Q: The target is a BrnT family toxin from an unclassified Massilia.

Target sequence: MLLWDENKRRQNLLSHGVDFALLEQSFGLPMQTEEDKTYAYGEQRLRSICWYYDRAVVVVWTPAGDDARIISSWKANHCETRKYLEEFSFPRSG

Starting minibinder sequence: RLLLRLRFFALKSKRLYRNFQREGRRLERRYRSADPDSEDYEWLEENYEAYQALARELERAMREAR

Here is the predicted structure of the unmutated complex.
Amino acid sequence: MLLWDENKRRQNLLSHGVDFALLEQSFGLPMQTEEDKTYAYGEQRLRSICWYYDRAVVVVWTPAGDDARIISSWKANHCETRKYLEEFSFPRSG
Amino acid sequence: RLLLRLRFFALKSKRLYRNFQREGRRLERRYRSADPDSEDYEWLEENYEAYQALARELERAMREAR
């Protein structure tokens, strides 16, 4: 299940065009996930690249038992989009 | 590092795959009709290429899950 703060959901939708409520479908598609070490202060943060409608997006979230608490999300840049694709591709034969 | 892997892909992928294809067709149409001078054109092109690659991988995964 996805959890979030409603004020953050509204702010994120206005600022980045990504609605937390619609990320449930993204969590049902392939995701590339790493630990976010930008701030290792307090809680563990996970940073996932996933597919959202017609684009790759980045989602920052934290585990909450069996749930995922969404902190923020935004459109993936070129490098992040490539990283997402490499997660699901086998090494290329050339 | 990867901390979590996809857990529900095999069980829910058929329905999600259909939705994914529908959104992909919309993306393709937007790309083909997009103004090359628009600020979002390069981003749209990149995401269409990403969609095509992802669609290929999902098709393979769906076939193997059968």

A: All structures and binding effects discussed here are computed predictions, not laboratory measurements.

Q: The binder's W43, in helix 2, rests against the target's R55. What does W43D do?

A: Computed binding goes up sharply, and this design becomes the current lead. D43 has no steady contact here. Binder E46 gains one with target T81, while binder N47 loses its hydrogen bond to the target's A56 backbone. An acid may suit the positive charge around R55 better than a bulky ring does.

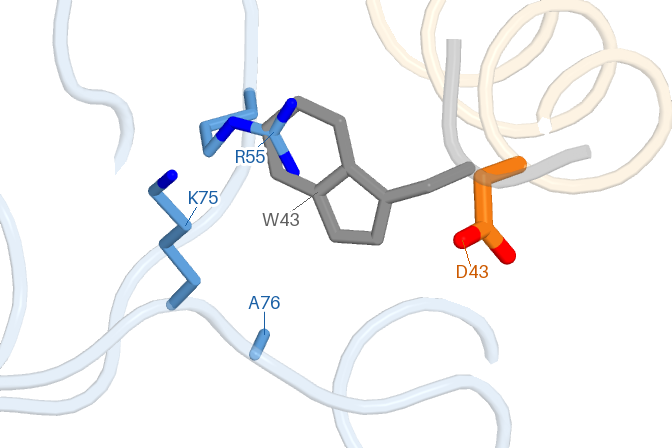
W43D near target R55, K75 and A76, with the old side chain gray, the new one orange and target residues blue. The close-ups each come from a single predicted structure, whose polar contacts are dashed; only those that persist from model to model count as bonds in the text.

Q: Binder loop residue L4 touches target T33 and shares a backbone hydrogen bond with it. How does L4G fare?

A: It is predicted to bind about as well, so the lead stands. Glycine gives up T33 and only grazes target M31, which suggests that this attachment adds little.

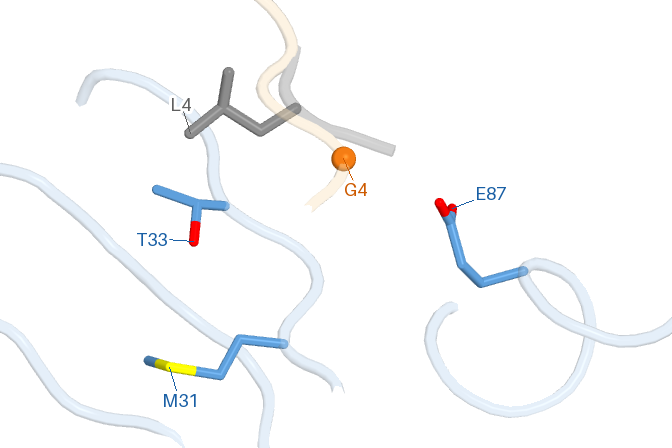
L4G beside target M31, T33 and E87.

Q: In helix 2, E49 forms a salt bridge with target R82 and touches target L85. What about E49D?

A: The predicted effect is neutral, and E49 stays. The shorter acid holds neither partner, and binder L4 stops leaning on target T33. The salt bridge seems dispensable, at least while the negative charge remains.

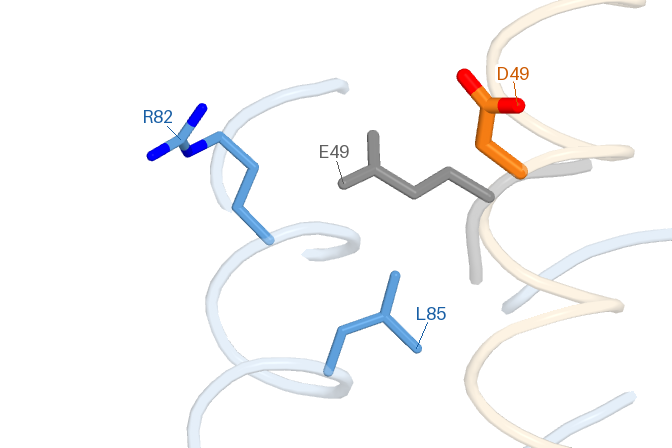
E49D with target R82 and L85.

Q: F8K/A53W changes a loop residue with no steady contact and a helix 2 alanine that brushes target L85, F88 and S89. What happens?

A: The pair underperforms in silico and is dropped. K8 stays free, W53 meets target S89, and binder F9 reaches target L29. However, binder E49 loses target R82 and L85, and L4 no longer rests on target T33. Tryptophan may crowd its helical neighbor E49, though neither substitution is tested alone.

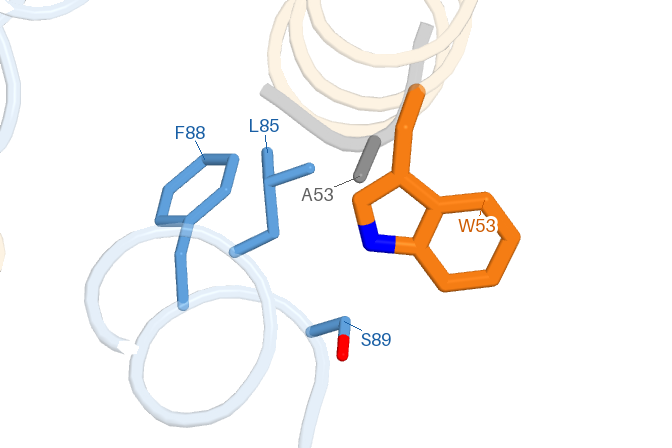
A53W among target L85, F88 and S89.

Q: Also in helix 2, N47 lies against target R55, while E49 contacts target R82 and L85. What comes of N47T/E49A?

A: Computed binding goes down steeply, and the lead is kept. No reliable pose emerges, so contacts cannot explain the drop. Threonine branches near the backbone and is a poor helix former, while alanine removes a charge that E49D preserved. Either could matter.

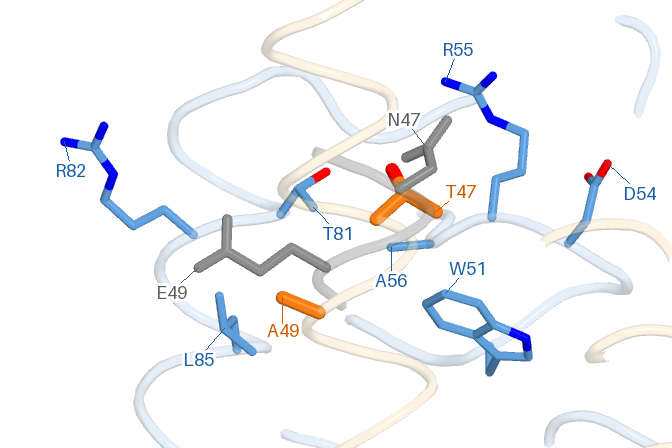
N47T/E49A with target residues including R55, A56, R82 and L85.

Q: Loop residue L6 touches target P30, and L27 in helix 1 touches target D54. How does L6I/L27M compare?

A: It is predicted to bind worse and is set aside. M27 reaches target W51 as well as D54, but I6 has no lasting partner, and binder E49 loses its bridge to target R82. The losses may outweigh the gain, but blame cannot be assigned to either substitution.

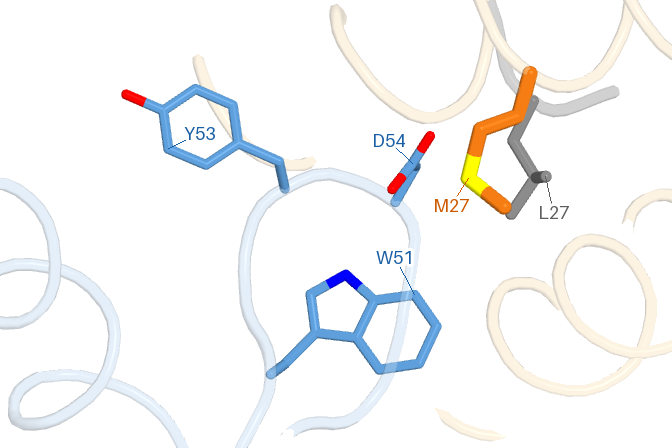
L27M near target W51, Y53 and D54.

Q: R30, in helix 1, makes a salt bridge with target D54. What follows from R30I?

A: The predicted effect is strongly negative, so R30 stays. The binder can no longer be placed with confidence. Isoleucine has neither the charge nor the reach to pair with D54, which suggests that this bridge helps anchor helix 1.

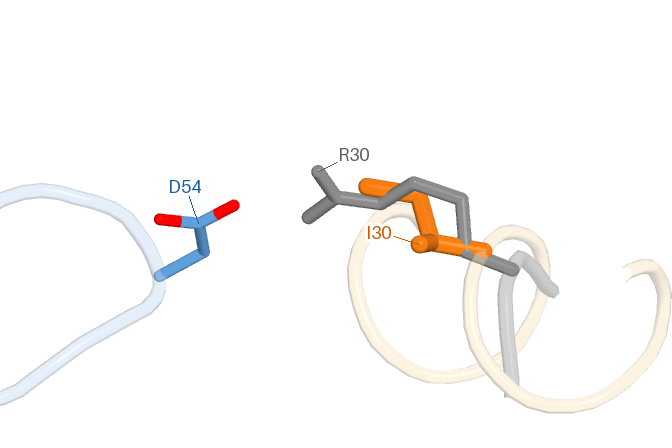
R30I by target D54, with the variant laid onto the earlier design's pose.

Q: E23 in helix 1 sits against target Y53, and E57 in helix 2 against target F88. What does E23D/E57F do?

A: It outperforms the current lead in silico and replaces it, carrying W43D along. D23 keeps Y53, and F57 contacts both P30 and F88 of the target. Binder L27 picks up target W51, while L4 slips off target T33. An aromatic ring plausibly suits the nonpolar P30 and F88 better than an acid, although D23 may share the credit.

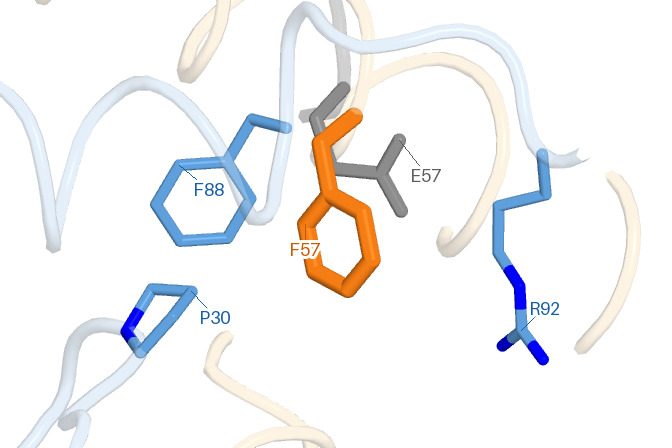
E57F with target P30, F88 and R92.

Q: In this lead, the loop's L6 touches target E87. What about L6G?

A: Computed binding holds level, and the substitution is not adopted. Glycine merely skims target M31, so the leucine side chain appears to contribute little.

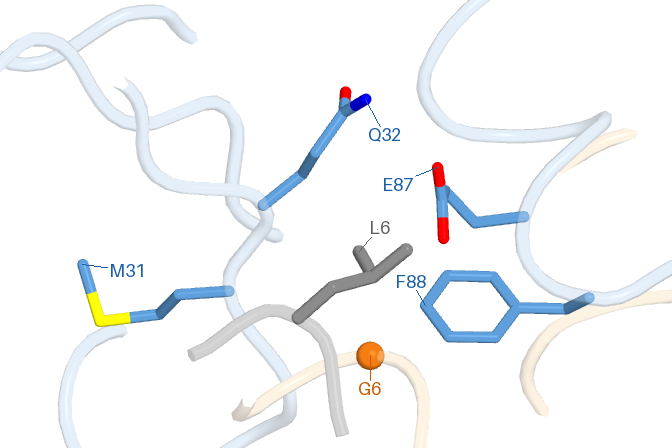
L6G near target M31, Q32, E87 and F88.

Q: Loop residue L2 contacts target E34, and L58 in helix 2 contacts target P30. How does L2R/L58I do?

A: It matches the lead in silico without displacing it. R2 only brushes target E35, forming no salt bridge, while I58 keeps P30. Either nonpolar isomer seems able to cover that proline.

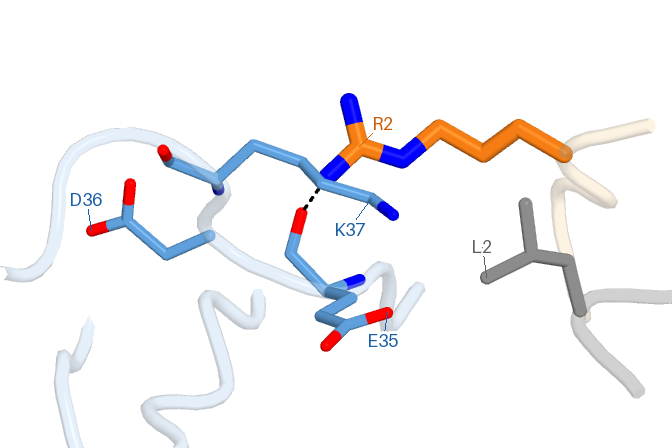
L2R near target E35, D36 and K37, with the old binder laid onto the new pose.

Q: L54, in helix 2, nestles among target P30, W51, Y84 and F88. What happens with L54A?

A: Predicted binding is about the same, and L54 stays. Alanine retains P30 and Y84 as the pose shifts, bringing binder A53 onto target L85 and taking binder A50 off target W51. This resettling may compensate for the smaller side chain.

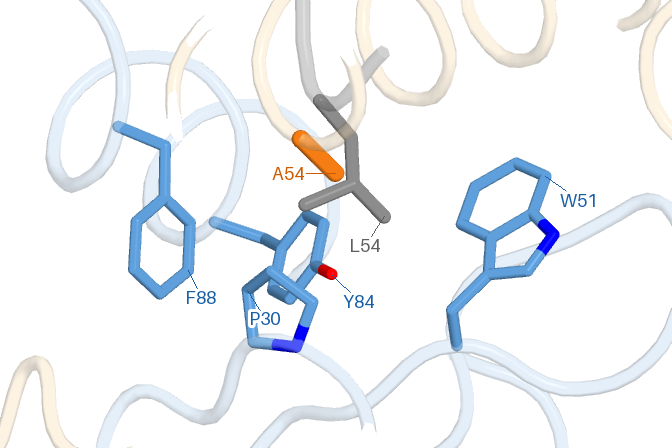
L54A among target P30, W51, Y84 and F88.

Q: The loop's F8 has no steady partner, and F57 in helix 2 covers target P30 and F88. And F8K/F57W?

A: The predicted effect is neutral, leaving the lead in place. K8 remains unengaged, and W57 keeps the same partners as phenylalanine. The site apparently accepts a larger ring without rewarding it.

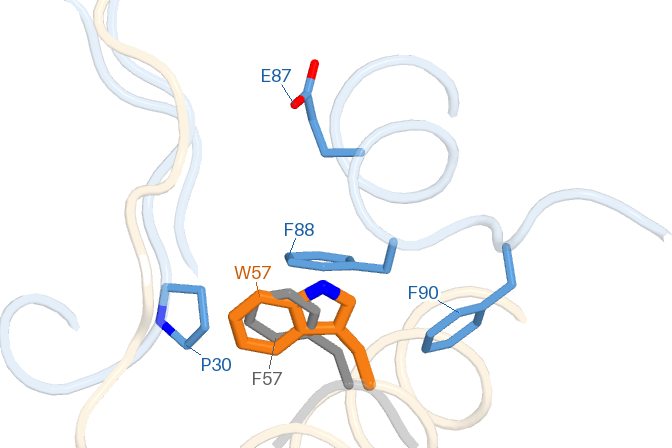
F57W with target P30, E87, F88 and F90.

Q: Loop residue L11 has only a glancing contact with target G28. What does L11I bring?

A: Computed binding hardly moves, so L11 is retained. Isoleucine lightly touches target G28 and L29, probably too loosely for its branching to matter.

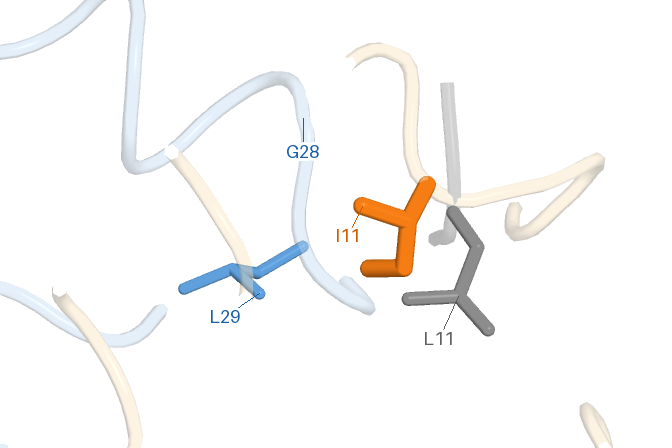
L11I beside target G28 and L29.

Q: In the same loop, L6 touches target E87 and A10 has no regular contact. How does L6P/A10P fare?

A: It performs on a par with the lead in silico and is not kept. P6 rests on target Q32, P10 stays free, and binder F9 meets target G28. Proline restricts the backbone, so this tolerance suggests that the loop's exact shape matters little.

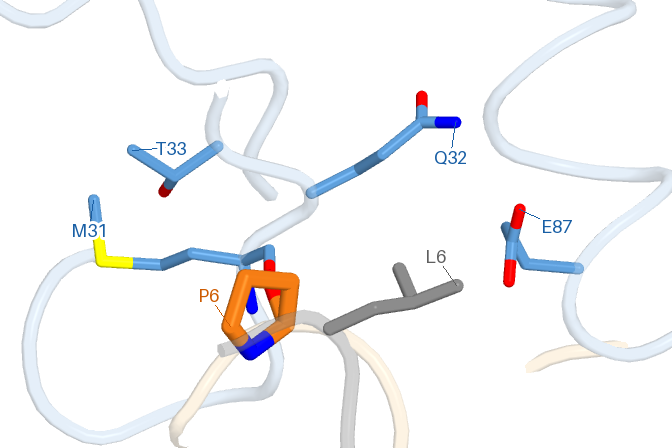
L6P near target M31, Q32, T33 and E87.

Q: The loop's R5 grazes target M31 and T33, and N19 in helix 1 grazes target Q25. What about R5I/N19Y?

A: Computed binding goes down, and both are discarded. I5 contacts target E87, and Y19 still scarcely reaches Q25. Binder L4 regains target T33, backbone hydrogen bond included, and L6 meets target M31. These added contacts do not explain the decline, though losing a positive charge near target acids might contribute.

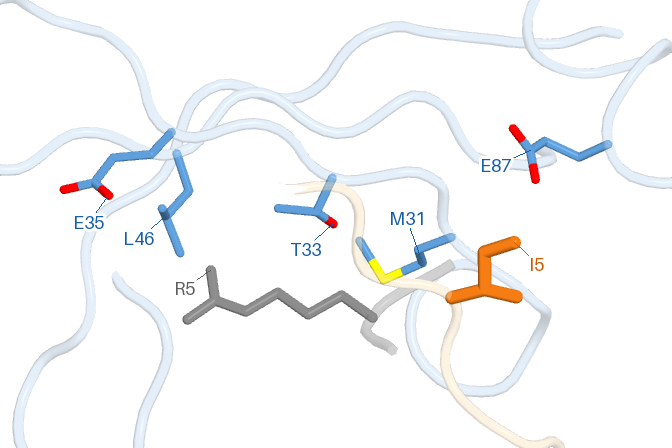
R5I with target M31, T33, E35, L46 and E87.

Q: L2, near the loop's start, leans on target E34. What does L2M do?

A: The design is predicted to bind much as before, so the lead is unchanged. Methionine makes only faint contact with E34, another hint that the binder's tip contributes little.

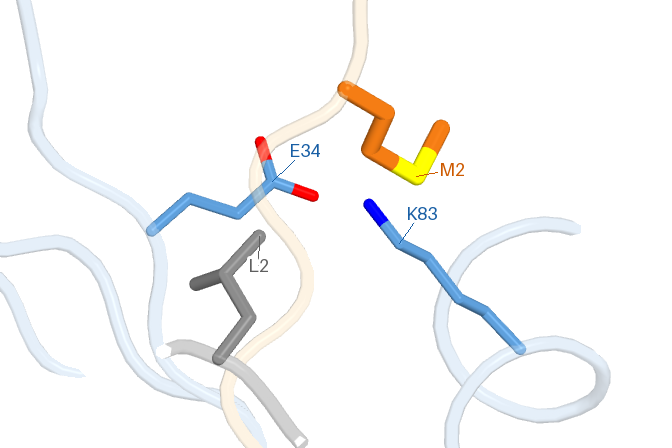
L2M near target E34 and K83, with the old binder laid onto the new pose.

Q: L6H/A10I again changes L6, which touches target E87, and the unengaged A10. What is the result?

A: The predicted effect is neutral, and neither is carried forward. H6 contacts target F27, M31 and W61. I10 touches target L29 and forms a backbone hydrogen bond with target G28, which binder F9 also meets. The cost of ordering a flexible loop may cancel the benefit of these contacts.

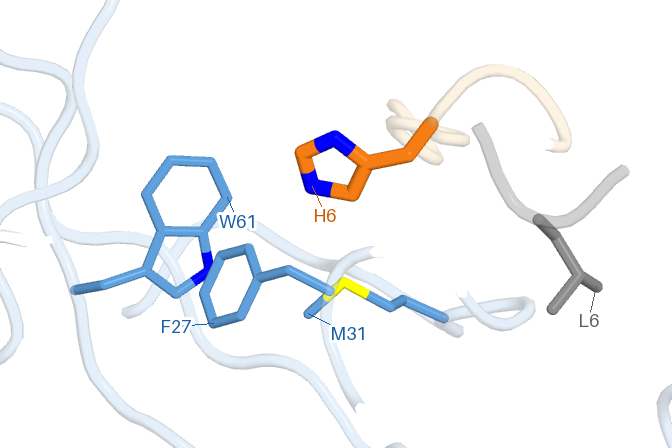
L6H with target F27, M31 and W61, with the old binder laid onto the new pose.

Q: In helix 2, L54 contacts target P30, W51, Y84 and F88, and F57 shares P30 and F88. How does L54M/F57N compare?

A: It underperforms badly in silico, and the lead stays. M54 loses F88. N57 still touches F88 and hydrogen bonds to its backbone, but loses P30. Binder R30 also comes close to the like charge of target R55. Since L54A and the design with W57 are tolerated, losing the ring at 57 is a plausible cause, but methionine may also fit poorly.

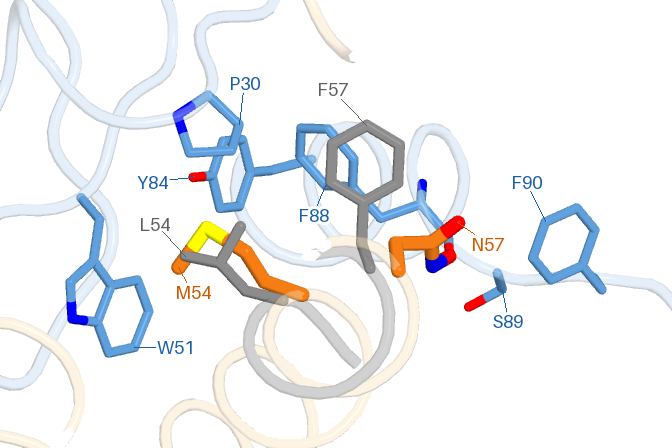
L54M/F57N among target residues including P30, W51, Y84 and F88.

Q: The loop's L6 touches target E87, and N47 in helix 2 lies against target R55. What does L6G/N47Q do?

A: It is predicted to bind better and becomes the current lead. G6 has no steady contact, while binder F9 settles on target L29 and P30. Q47 keeps R55 and adds hydrogen bonds to target T81 and the A56 backbone. L6G alone is neutral on the same lead, so the gain probably comes from glutamine, whose extra methylene lets the amide reach farther.

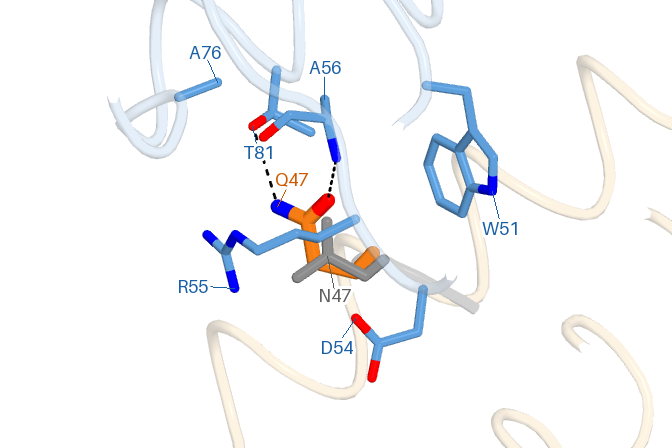
N47Q with target residues including R55, A56 and T81.

Q: Which design is best overall?

A: The one carrying L6G/E23D/W43D/N47Q/E57F, which is predicted to bind far better than the start. Its interface is modelled with confidence, and there D43 forms a salt bridge with target R55.

Final sequence: RLLLRGRFFALKSKRLYRNFQRDGRRLERRYRSADPDSEDYEDLEEQYEAYQALARFLERAMREAR

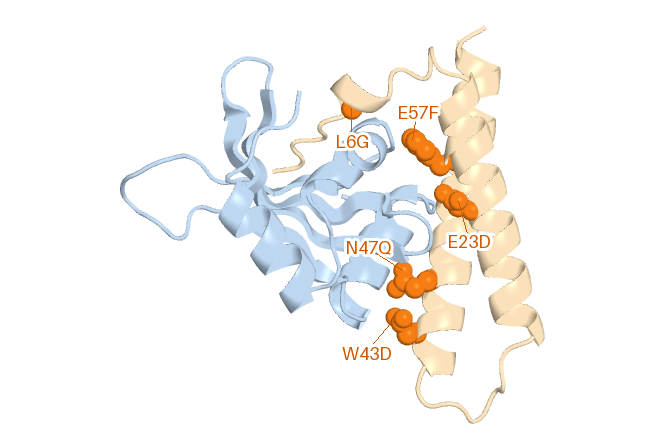
The final complex, with the target pale blue, the binder pale orange and side chains that differ from the start as orange spheres.

Q: What does this target want from a binder?

A: The predictions favor two helices that match a polar region and a nonpolar patch. In the polar region, they favor arginine at binder position 30 for target D54, a small acid at 43 near target R55, and glutamine at 47 for target A56 and T81. Binder E46 and E49 face target H78 and R82, although the E49 bridge appears optional.

For the patch formed by target P30, W51, Y84 and F88, they favor an aromatic ring at binder position 57, alongside F20, L27, Y51, L54 and L58. Position 54 tolerates alanine, and 58 isoleucine.

They argue most clearly against a nonpolar replacement for R30. From paired substitutions only, they also caution against N47T/E49A, a small polar residue at 57 and a bulky one at 53. Changes confined to the binder's N-terminal loop leave computed binding about the same, even when they add contacts.